The target is fumarate hydratase subunit beta from Methanobacteriales, possibly a single domain of it: MKDLNTPITDEDLLNLNIGDQITISGTIYTGRDAALPQLVELIKEKKVPFDLNGSVIMHTAFSNAGIAPTTSSKVEIESTIPYLSENGIKIHIGKGMLSDETIKELDKNNSIFVITPPVAALLTSKVLDKKCVLFESEGMEAMFKLKVERIPGIVAIHNGLRI

The starting binder is a 124-residue nanobody: QVQLQESGGGLVQTGGSLRLSCKASGRTSGIRRMAWSRQAPGKQREFVASILWSEGIAYYSGSVKGRFTVSRDNAKETVYLQMNDLKPEDSAVYYCAAPVRSEVGGRPKLIKYWGRGTQVTVSS

Computed backbone of the complex, before any changes:
């Protein structure tokens, strides 16, 4: 098992293979279909108030039940992956199958896709701190900055391959 | 088996240039990407650059972007790292790496191969 800490480095990713079990500690961000397209626009406008390099995004809201990845292949989510990867996002944590084109774009940008056990209680128990940092009007669908310790995952897409 | 051999390292003055080569031999048909990493004494190995074998698309770490260029010659099964405007902090052993697709028991698996490294020393 490989324990990763944010910010994620390109060397961290070079040492991973599909099917590897990992943990992720440090800072991660939440975002789904409401938040991620807006984040892309803020990046284009150079208005993101924090550094995204080496960052991790989990495809989740933060509800009263906590966090759990939701379907990443929803068009509003999946369509953002190439641009986000180009702009410093190294790990996308999500659920489901992504298209062959997204797999190629992840590879081109040296980024990966990670899946997790789909157990909200487990994942939420790893959250040490939560702060809304963007898109507050979206409520539970806002972008939250989370401090996490040992979020479990499996490398699902890397080096042009999928599980 | 894939073997990777780096060459082209040496001593160079600050501001100078070097060109590294990494030749792949053996069962190379499964190579998807070739990468350069480096390790200075007492420091962790760090990513430098990579190139997609078929597409020729390159990616660079922030510390070398604009100064280093990775390229490949598929016919020679070789990747190059052109290093310009060298600085003392670029001094390191430079390693070539390649994840190679393989099949074990019918399942795809990536086997990562590393070269032996080549020393680059940039004098002040």

The site combines helical target residues, including Asp10, Glu11, Leu14, Asp107 and Lys108, with loop residues such as Asn17, Lys90, Asn110, Asn159 and Leu161. All three nanobody CDR loops and part of the framework meet this surface. Numbering runs sequentially along each chain, without an antibody scheme.

All structures and binding outcomes here are computational predictions, and none has been measured. Each variant changes the binder and is compared with the working design, the best one so far.

## Variant 1: Positions 107 and 110

What does Arg107→Pro + Leu110→Ile do in CDR3? Arg107 has no steady target contact, while Leu110 rests against the target's Asn159 and Leu161.

Result: The pair is predicted to impair binding, and no reliable pose emerges. Proline may constrain the loop awkwardly, but the two effects cannot be separated.

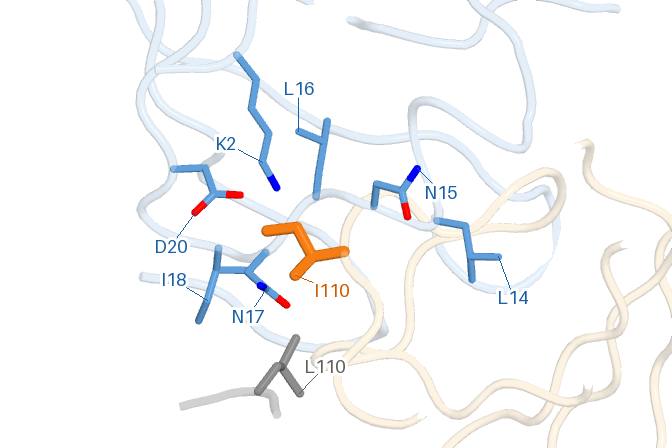
Leu110→Ile, overlaid on the earlier pose near target Leu14, Asn17 and Ile18, with the old side chain gray, the new one orange and target residues blue. These views use one predicted model apiece and draw its polar contacts as dashes; the description keeps to bonds found in a majority of the models.

## Variant 2: Positions 52 and 59

How does Leu52→Val + Tyr59→Asp fare in CDR2? Leu52 lies against target Lys108. Tyr59 touches target Asp10 and Asn110 and hydrogen-bonds to Lys90.

Result: This is predicted to be harmful, leaving the pose uncertain. Both side chains shrink, and aspartate may also be repelled by target Asp10.

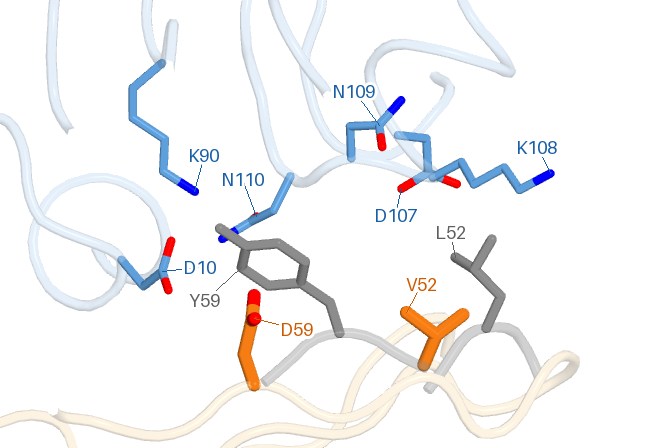
Tyr59→Asp + Leu52→Val near target Asp10, Lys90, Lys108 and Asn110.

## Variant 3: Position 59

What about Tyr59→Gly alone, which removes the side chain contacting target Asp10, Lys90 and Asn110?

Result: The change is predicted to diminish binding, with no dependable pose. Tyrosine's broad ring and hydroxyl probably help seat this edge of the interface.

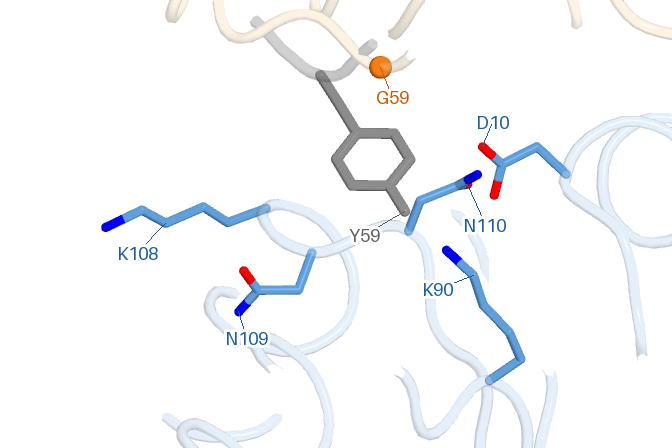
Tyr59→Gly near target Asp10, Lys90 and Asn110.

## Variant 4: Position 110

How does Leu110→Asn, an amide of similar size, suit the spot beside target Asn159 and Leu161?

Result: It is predicted to be harmful, and the model cannot place the binder with confidence. A polar group is probably a poor partner for target Leu161.

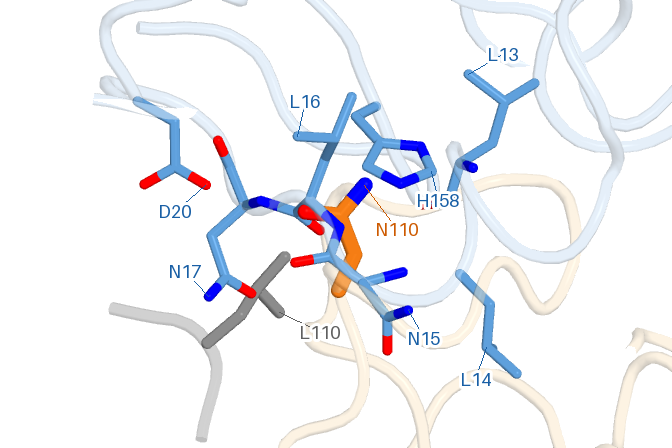
Leu110→Asn, overlaid on the earlier pose near target Leu14, Asn17 and His158.

## Variant 5: Position 99

What happens with Pro99→Phe in CDR3, where the proline touches target Asn159?

Result: The change is predicted to boost binding greatly, and it enters the working design. Phe99 now contacts target Leu14, as does the binder's Phe47, and the binder's Leu110 gains a backbone hydrogen bond to target Asn17. The binder's Ala35 and Lys112 stop packing against Leu14, and its Arg101 leaves target Leu161. Covering Leu14 with a larger hydrophobic group likely outweighs those losses.

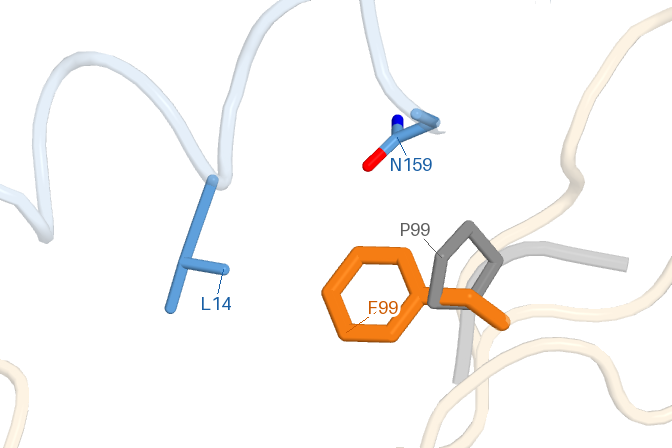
Pro99→Phe near target Leu14 and Asn159.

## Variant 6: Position 33

What does Arg33→Lys do in CDR1, where arginine forms a salt bridge with target Asp107?

Result: The swap is predicted to be harmless but no real gain, so Arg33 stays. Lysine keeps the salt bridge and adds a hydrogen bond to target Asn159. Either positive side chain seems to serve.

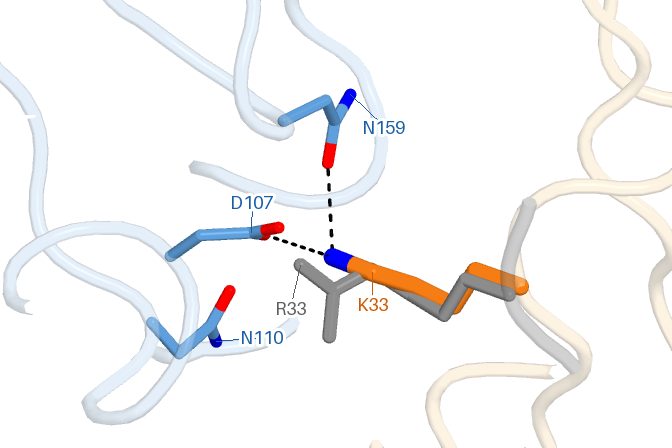
Arg33→Lys near target Asp107, Asn110 and Asn159.

## Variant 7: Position 110

How does Leu110→His fare? The leucine touches target Asn159 and Leu161, and its backbone bonds to target Asn17.

Result: Histidine is predicted to impair binding severely. It keeps those contacts and even adds a hydrogen bond to the backbone of Asn159, so the contacts alone do not explain the drop. Burying a polar ring here may be costly.

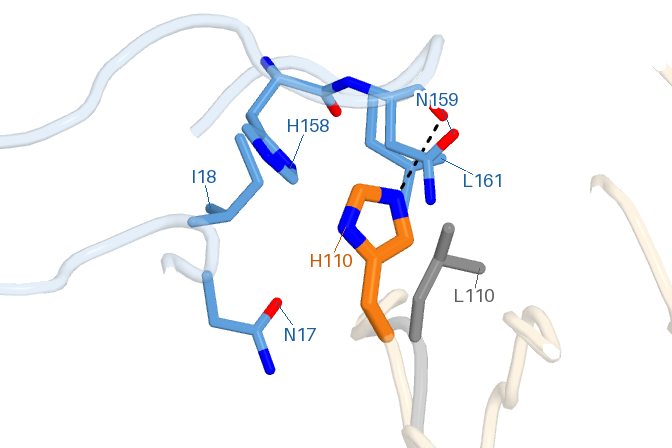
Leu110→His near target Asn17, Asn159 and Leu161.

## Variant 8: Positions 33 and 110

What follows from Arg33→His + Leu110→Ser? Arg33 pairs with target Asp107, while Leu110 meets target Asn17, Asn159 and Leu161.

Result: Together they are predicted to be very harmful, with no trustworthy pose. Histidine is usually uncharged and serine is small and polar, so both the salt bridge and the hydrophobic packing may suffer.

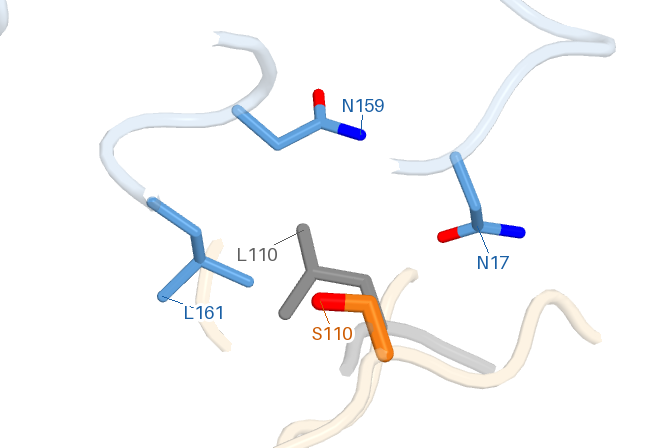
Leu110→Ser, overlaid on the earlier pose near target Asn17, Asn159 and Leu161.

## Variant 9: Positions 32 and 52

What is the effect of Arg32→Tyr + Leu52→Tyr? Arg32 in CDR1 forms a salt bridge with target Asp107, which Leu52 only grazes.

Result: The pair is predicted to diminish binding sharply. Both tyrosines hydrogen-bond to Asp107, Tyr32 touches target Asn159, and Tyr52 also engages target Lys108. However, the salt bridge from position 32 disappears, as does the bond from the binder's Leu110 to target Asn17. Two bulky rings may nudge the binder out of position.

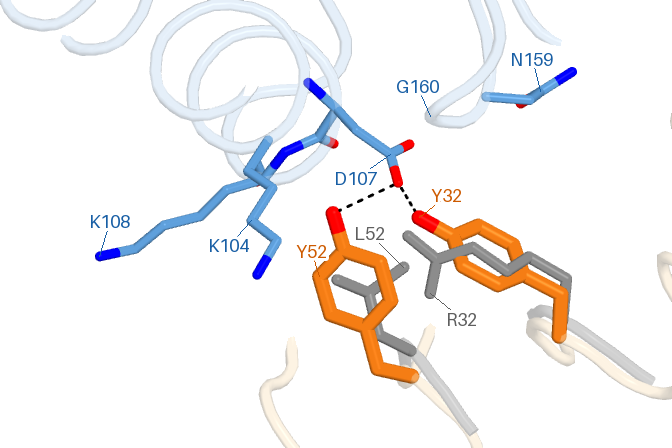
Arg32→Tyr + Leu52→Tyr near target Asp107, Lys108 and Asn159.

## Variant 10: Positions 99 and 110

How does CDR3 respond to Phe99→Ile + Leu110→Ile? Phe99 covers target Leu14, and Leu110 meets target Asn17, Asn159 and Leu161.

Result: This is predicted to improve binding, and both changes are carried forward. The isoleucines keep the same packing partners, though position 110 loses its bond to Asn17. The binder's Lys112 trades target Asn15 for Asn17 and the Leu16 backbone, its Arg32 bonds to the Asn159 backbone, and its Phe47 leaves Leu14. The fit may be snugger, but neither change can be credited alone.

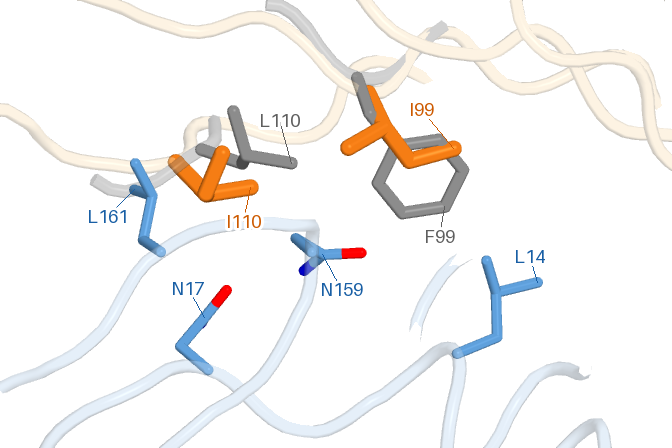
Phe99→Ile + Leu110→Ile near target Leu14, Asn17, Asn159 and Leu161.

## Variant 11: Positions 35 and 99

What does Ala35→Arg + Ile99→Phe do around target Leu14? Ala35 in CDR1 only brushes that leucine, while Ile99 sits against it.

Result: The combination is predicted to be strongly harmful, and the pose becomes unreliable. Phe99 is accommodated in variant 5, so a long, charged arginine crowding this hydrophobic spot is the likelier cause.

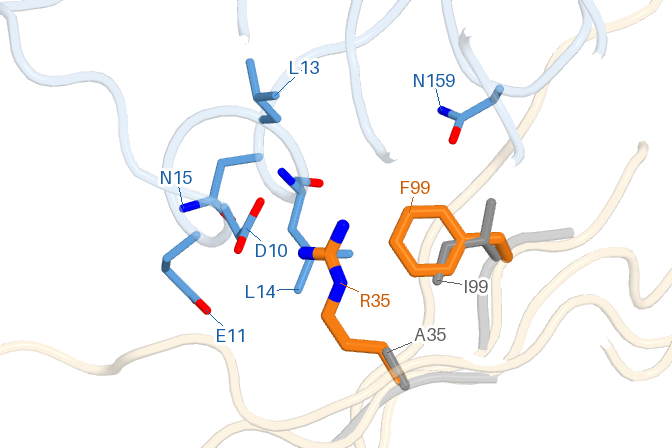
Ala35→Arg + Ile99→Phe, overlaid on the earlier pose near target Glu11, Leu14 and Asn159.

## Variant 12: Positions 59 and 99

How does Tyr59→Arg + Ile99→Val fare? Tyr59 now hydrogen-bonds to target Asp10 and Lys90 and lies against Asp10, Asn109 and Asn110. Ile99 contacts target Leu14.

Result: These changes are predicted to impair binding. Arg59 touches Asn110 and bonds to the Asn109 backbone, but brings its positive charge close to Lys90. Val99 hardly reaches Leu14. Repulsion and looser packing could both contribute.

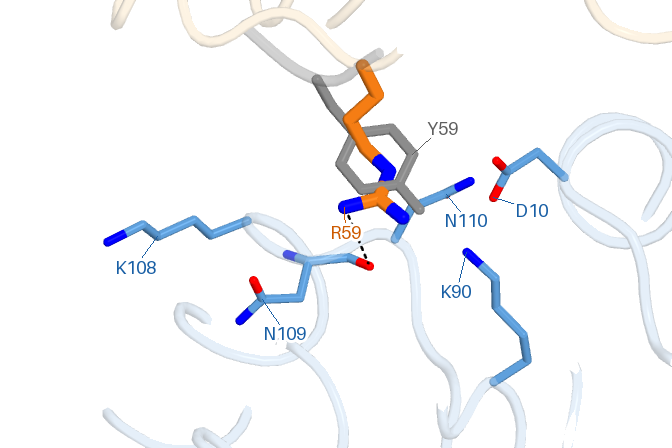
Tyr59→Arg near target Asp10, Lys90, Asn109 and Asn110.

## Variant 13: Positions 32 and 99

What comes of Arg32→His + Ile99→Leu? Arg32 has a salt bridge with target Asp107 and a hydrogen bond to the Asn159 backbone. Ile99 rests on target Leu14.

Result: The pair is predicted to be helpful and joins the working design. His32 hydrogen-bonds to both partners and also packs against Asn159, while Leu99 stays on Leu14. The binder's Ile110 gains a backbone bond to target Asn17, and its Lys112 returns from target Leu16 and Asn17 to Asn15. Closer shape matching may offset the lost salt bridge, though either change could be responsible.

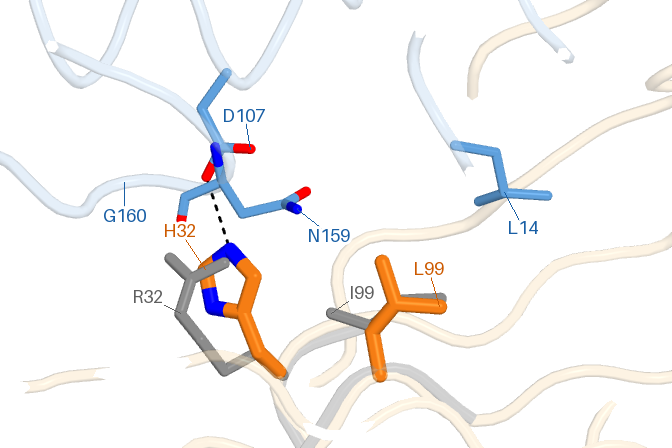
Arg32→His + Ile99→Leu near target Leu14, Asp107 and Asn159.

## Variant 14: Positions 57 and 112

What does Ile57→Tyr + Lys112→Asn do? Ile57 in CDR2 touches target Lys108. Lys112 in CDR3 hydrogen-bonds to target Asn15 and the Leu14 backbone.

Result: This is predicted to be harmless, with no clear benefit, and is not kept. Tyr57 still meets Lys108, and Asn112 retains only the Leu14 bond. Both positions may be tolerant, unless their effects cancel.

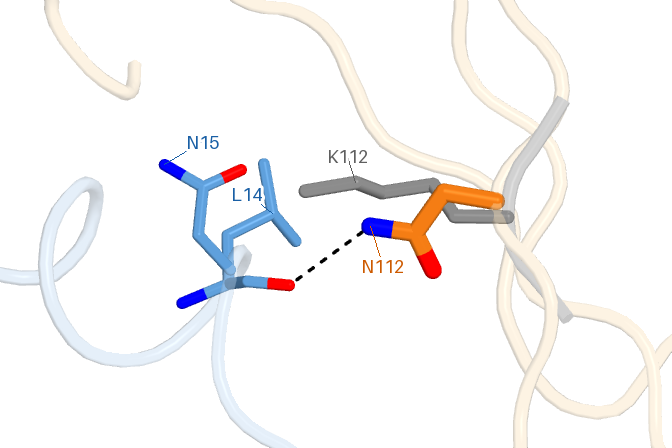
Lys112→Asn near target Leu14 and Asn15.

## Variant 15: Positions 32 and 59

How does His32→Arg + Tyr59→Asn compare? His32 engages target Asp107 and Asn159, while Tyr59 spans target Asp10, Lys90, Asn109 and Asn110.

Result: The variant is predicted to diminish binding. Arg32 restores the salt bridge and keeps the backbone bond to Asn159, but no longer packs against it. Asn59 reaches only Asn110. Losing tyrosine's reach probably matters, as variant 3 also suggests.

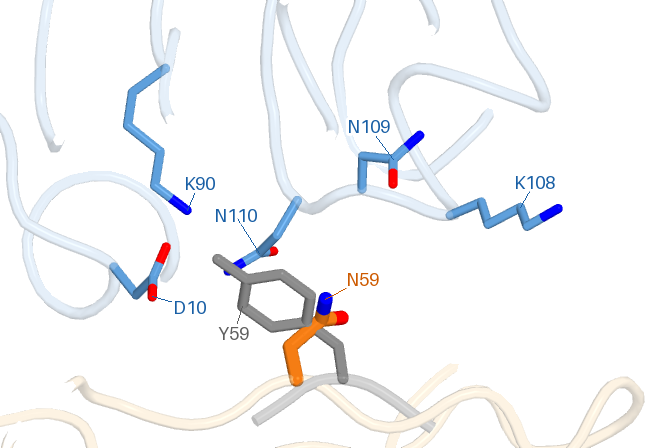
Tyr59→Asn near target Asp10, Lys90, Asn109 and Asn110.

## Variant 16: Positions 52 and 110

What happens with Leu52→Trp + Ile110→Ala? Leu52 touches target Lys108. Ile110 lies against target Asn159 and Leu161, with a backbone bond to Asn17.

Result: The changes are predicted to be harmful. Trp52 spreads over target Lys104, Asp107 and Lys108 and hydrogen-bonds to Asp107. The binder's Glu55 gains a salt bridge with Lys104, and its Arg101 bonds to the backbones of target Asn159 and Gly160. Ala110, however, loses Leu161. That loss, or crowding by tryptophan, may outweigh the new contacts.

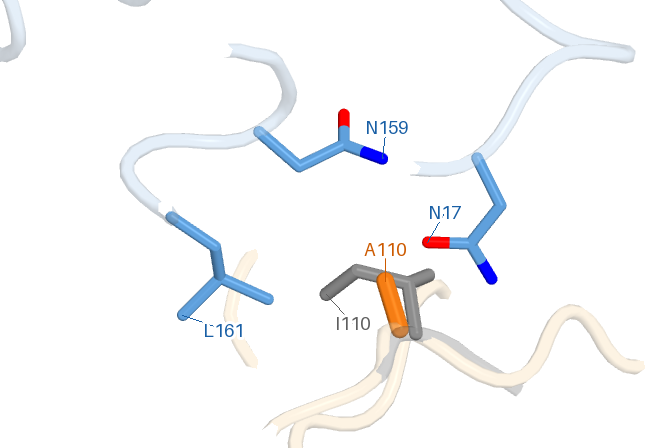
Ile110→Ala near target Asn17, Asn159 and Leu161.

## What this target wants

The best design is variant 13, which differs from the start by Arg32→His + Pro99→Leu + Leu110→Ile. It has a confidently modelled interface and is predicted to bind far better than the starting nanobody.

Its sequence is: QVQLQESGGGLVQTGGSLRLSCKASGRTSGIHRMAWSRQAPGKQREFVASILWSEGIAYYSGSVKGRFTVSRDNAKETVYLQMNDLKPEDSAVYYCAALVRSEVGGRPKIIKYWGRGTQVTVSS

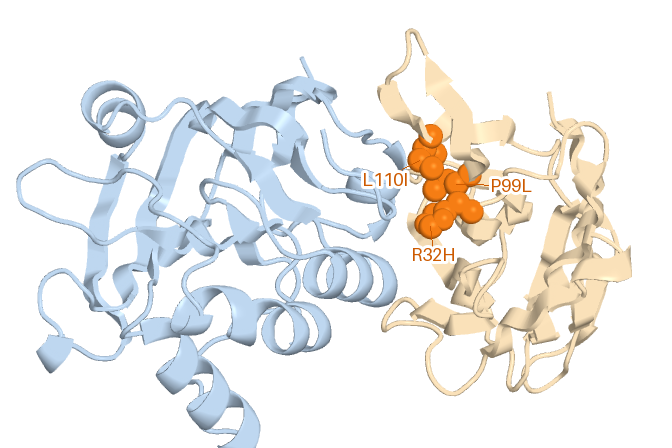
The final complex, with the target pale blue, the binder pale orange and side chains that differ from the start as orange spheres.

The predictions favor hydrophobic side chains at two CDR3 positions. Binder position 99 should be large enough to cover target Leu14, as phenylalanine, isoleucine and leucine are. Position 110 suits leucine or isoleucine against target Asn159 and Leu161.

Around these, they favor Tyr59 beside target Asp10 and Lys90, arginine or lysine at 33 for target Asp107, and histidine or arginine at 32 between Asp107 and Asn159. The binder's framework also contributes, though no variant tests it: Ser37, Arg45 and Phe47 meet target Glu11, and Trp114 meets Leu14.

The predictions argue against polar residues at 110 and against replacing Tyr59. More tentatively, since these come only in pairs, they disfavor alanine at 110, valine at 99, arginine at 35 and large aromatics at 52. Extra hydrogen bonds alone do not ensure better predicted binding at this site.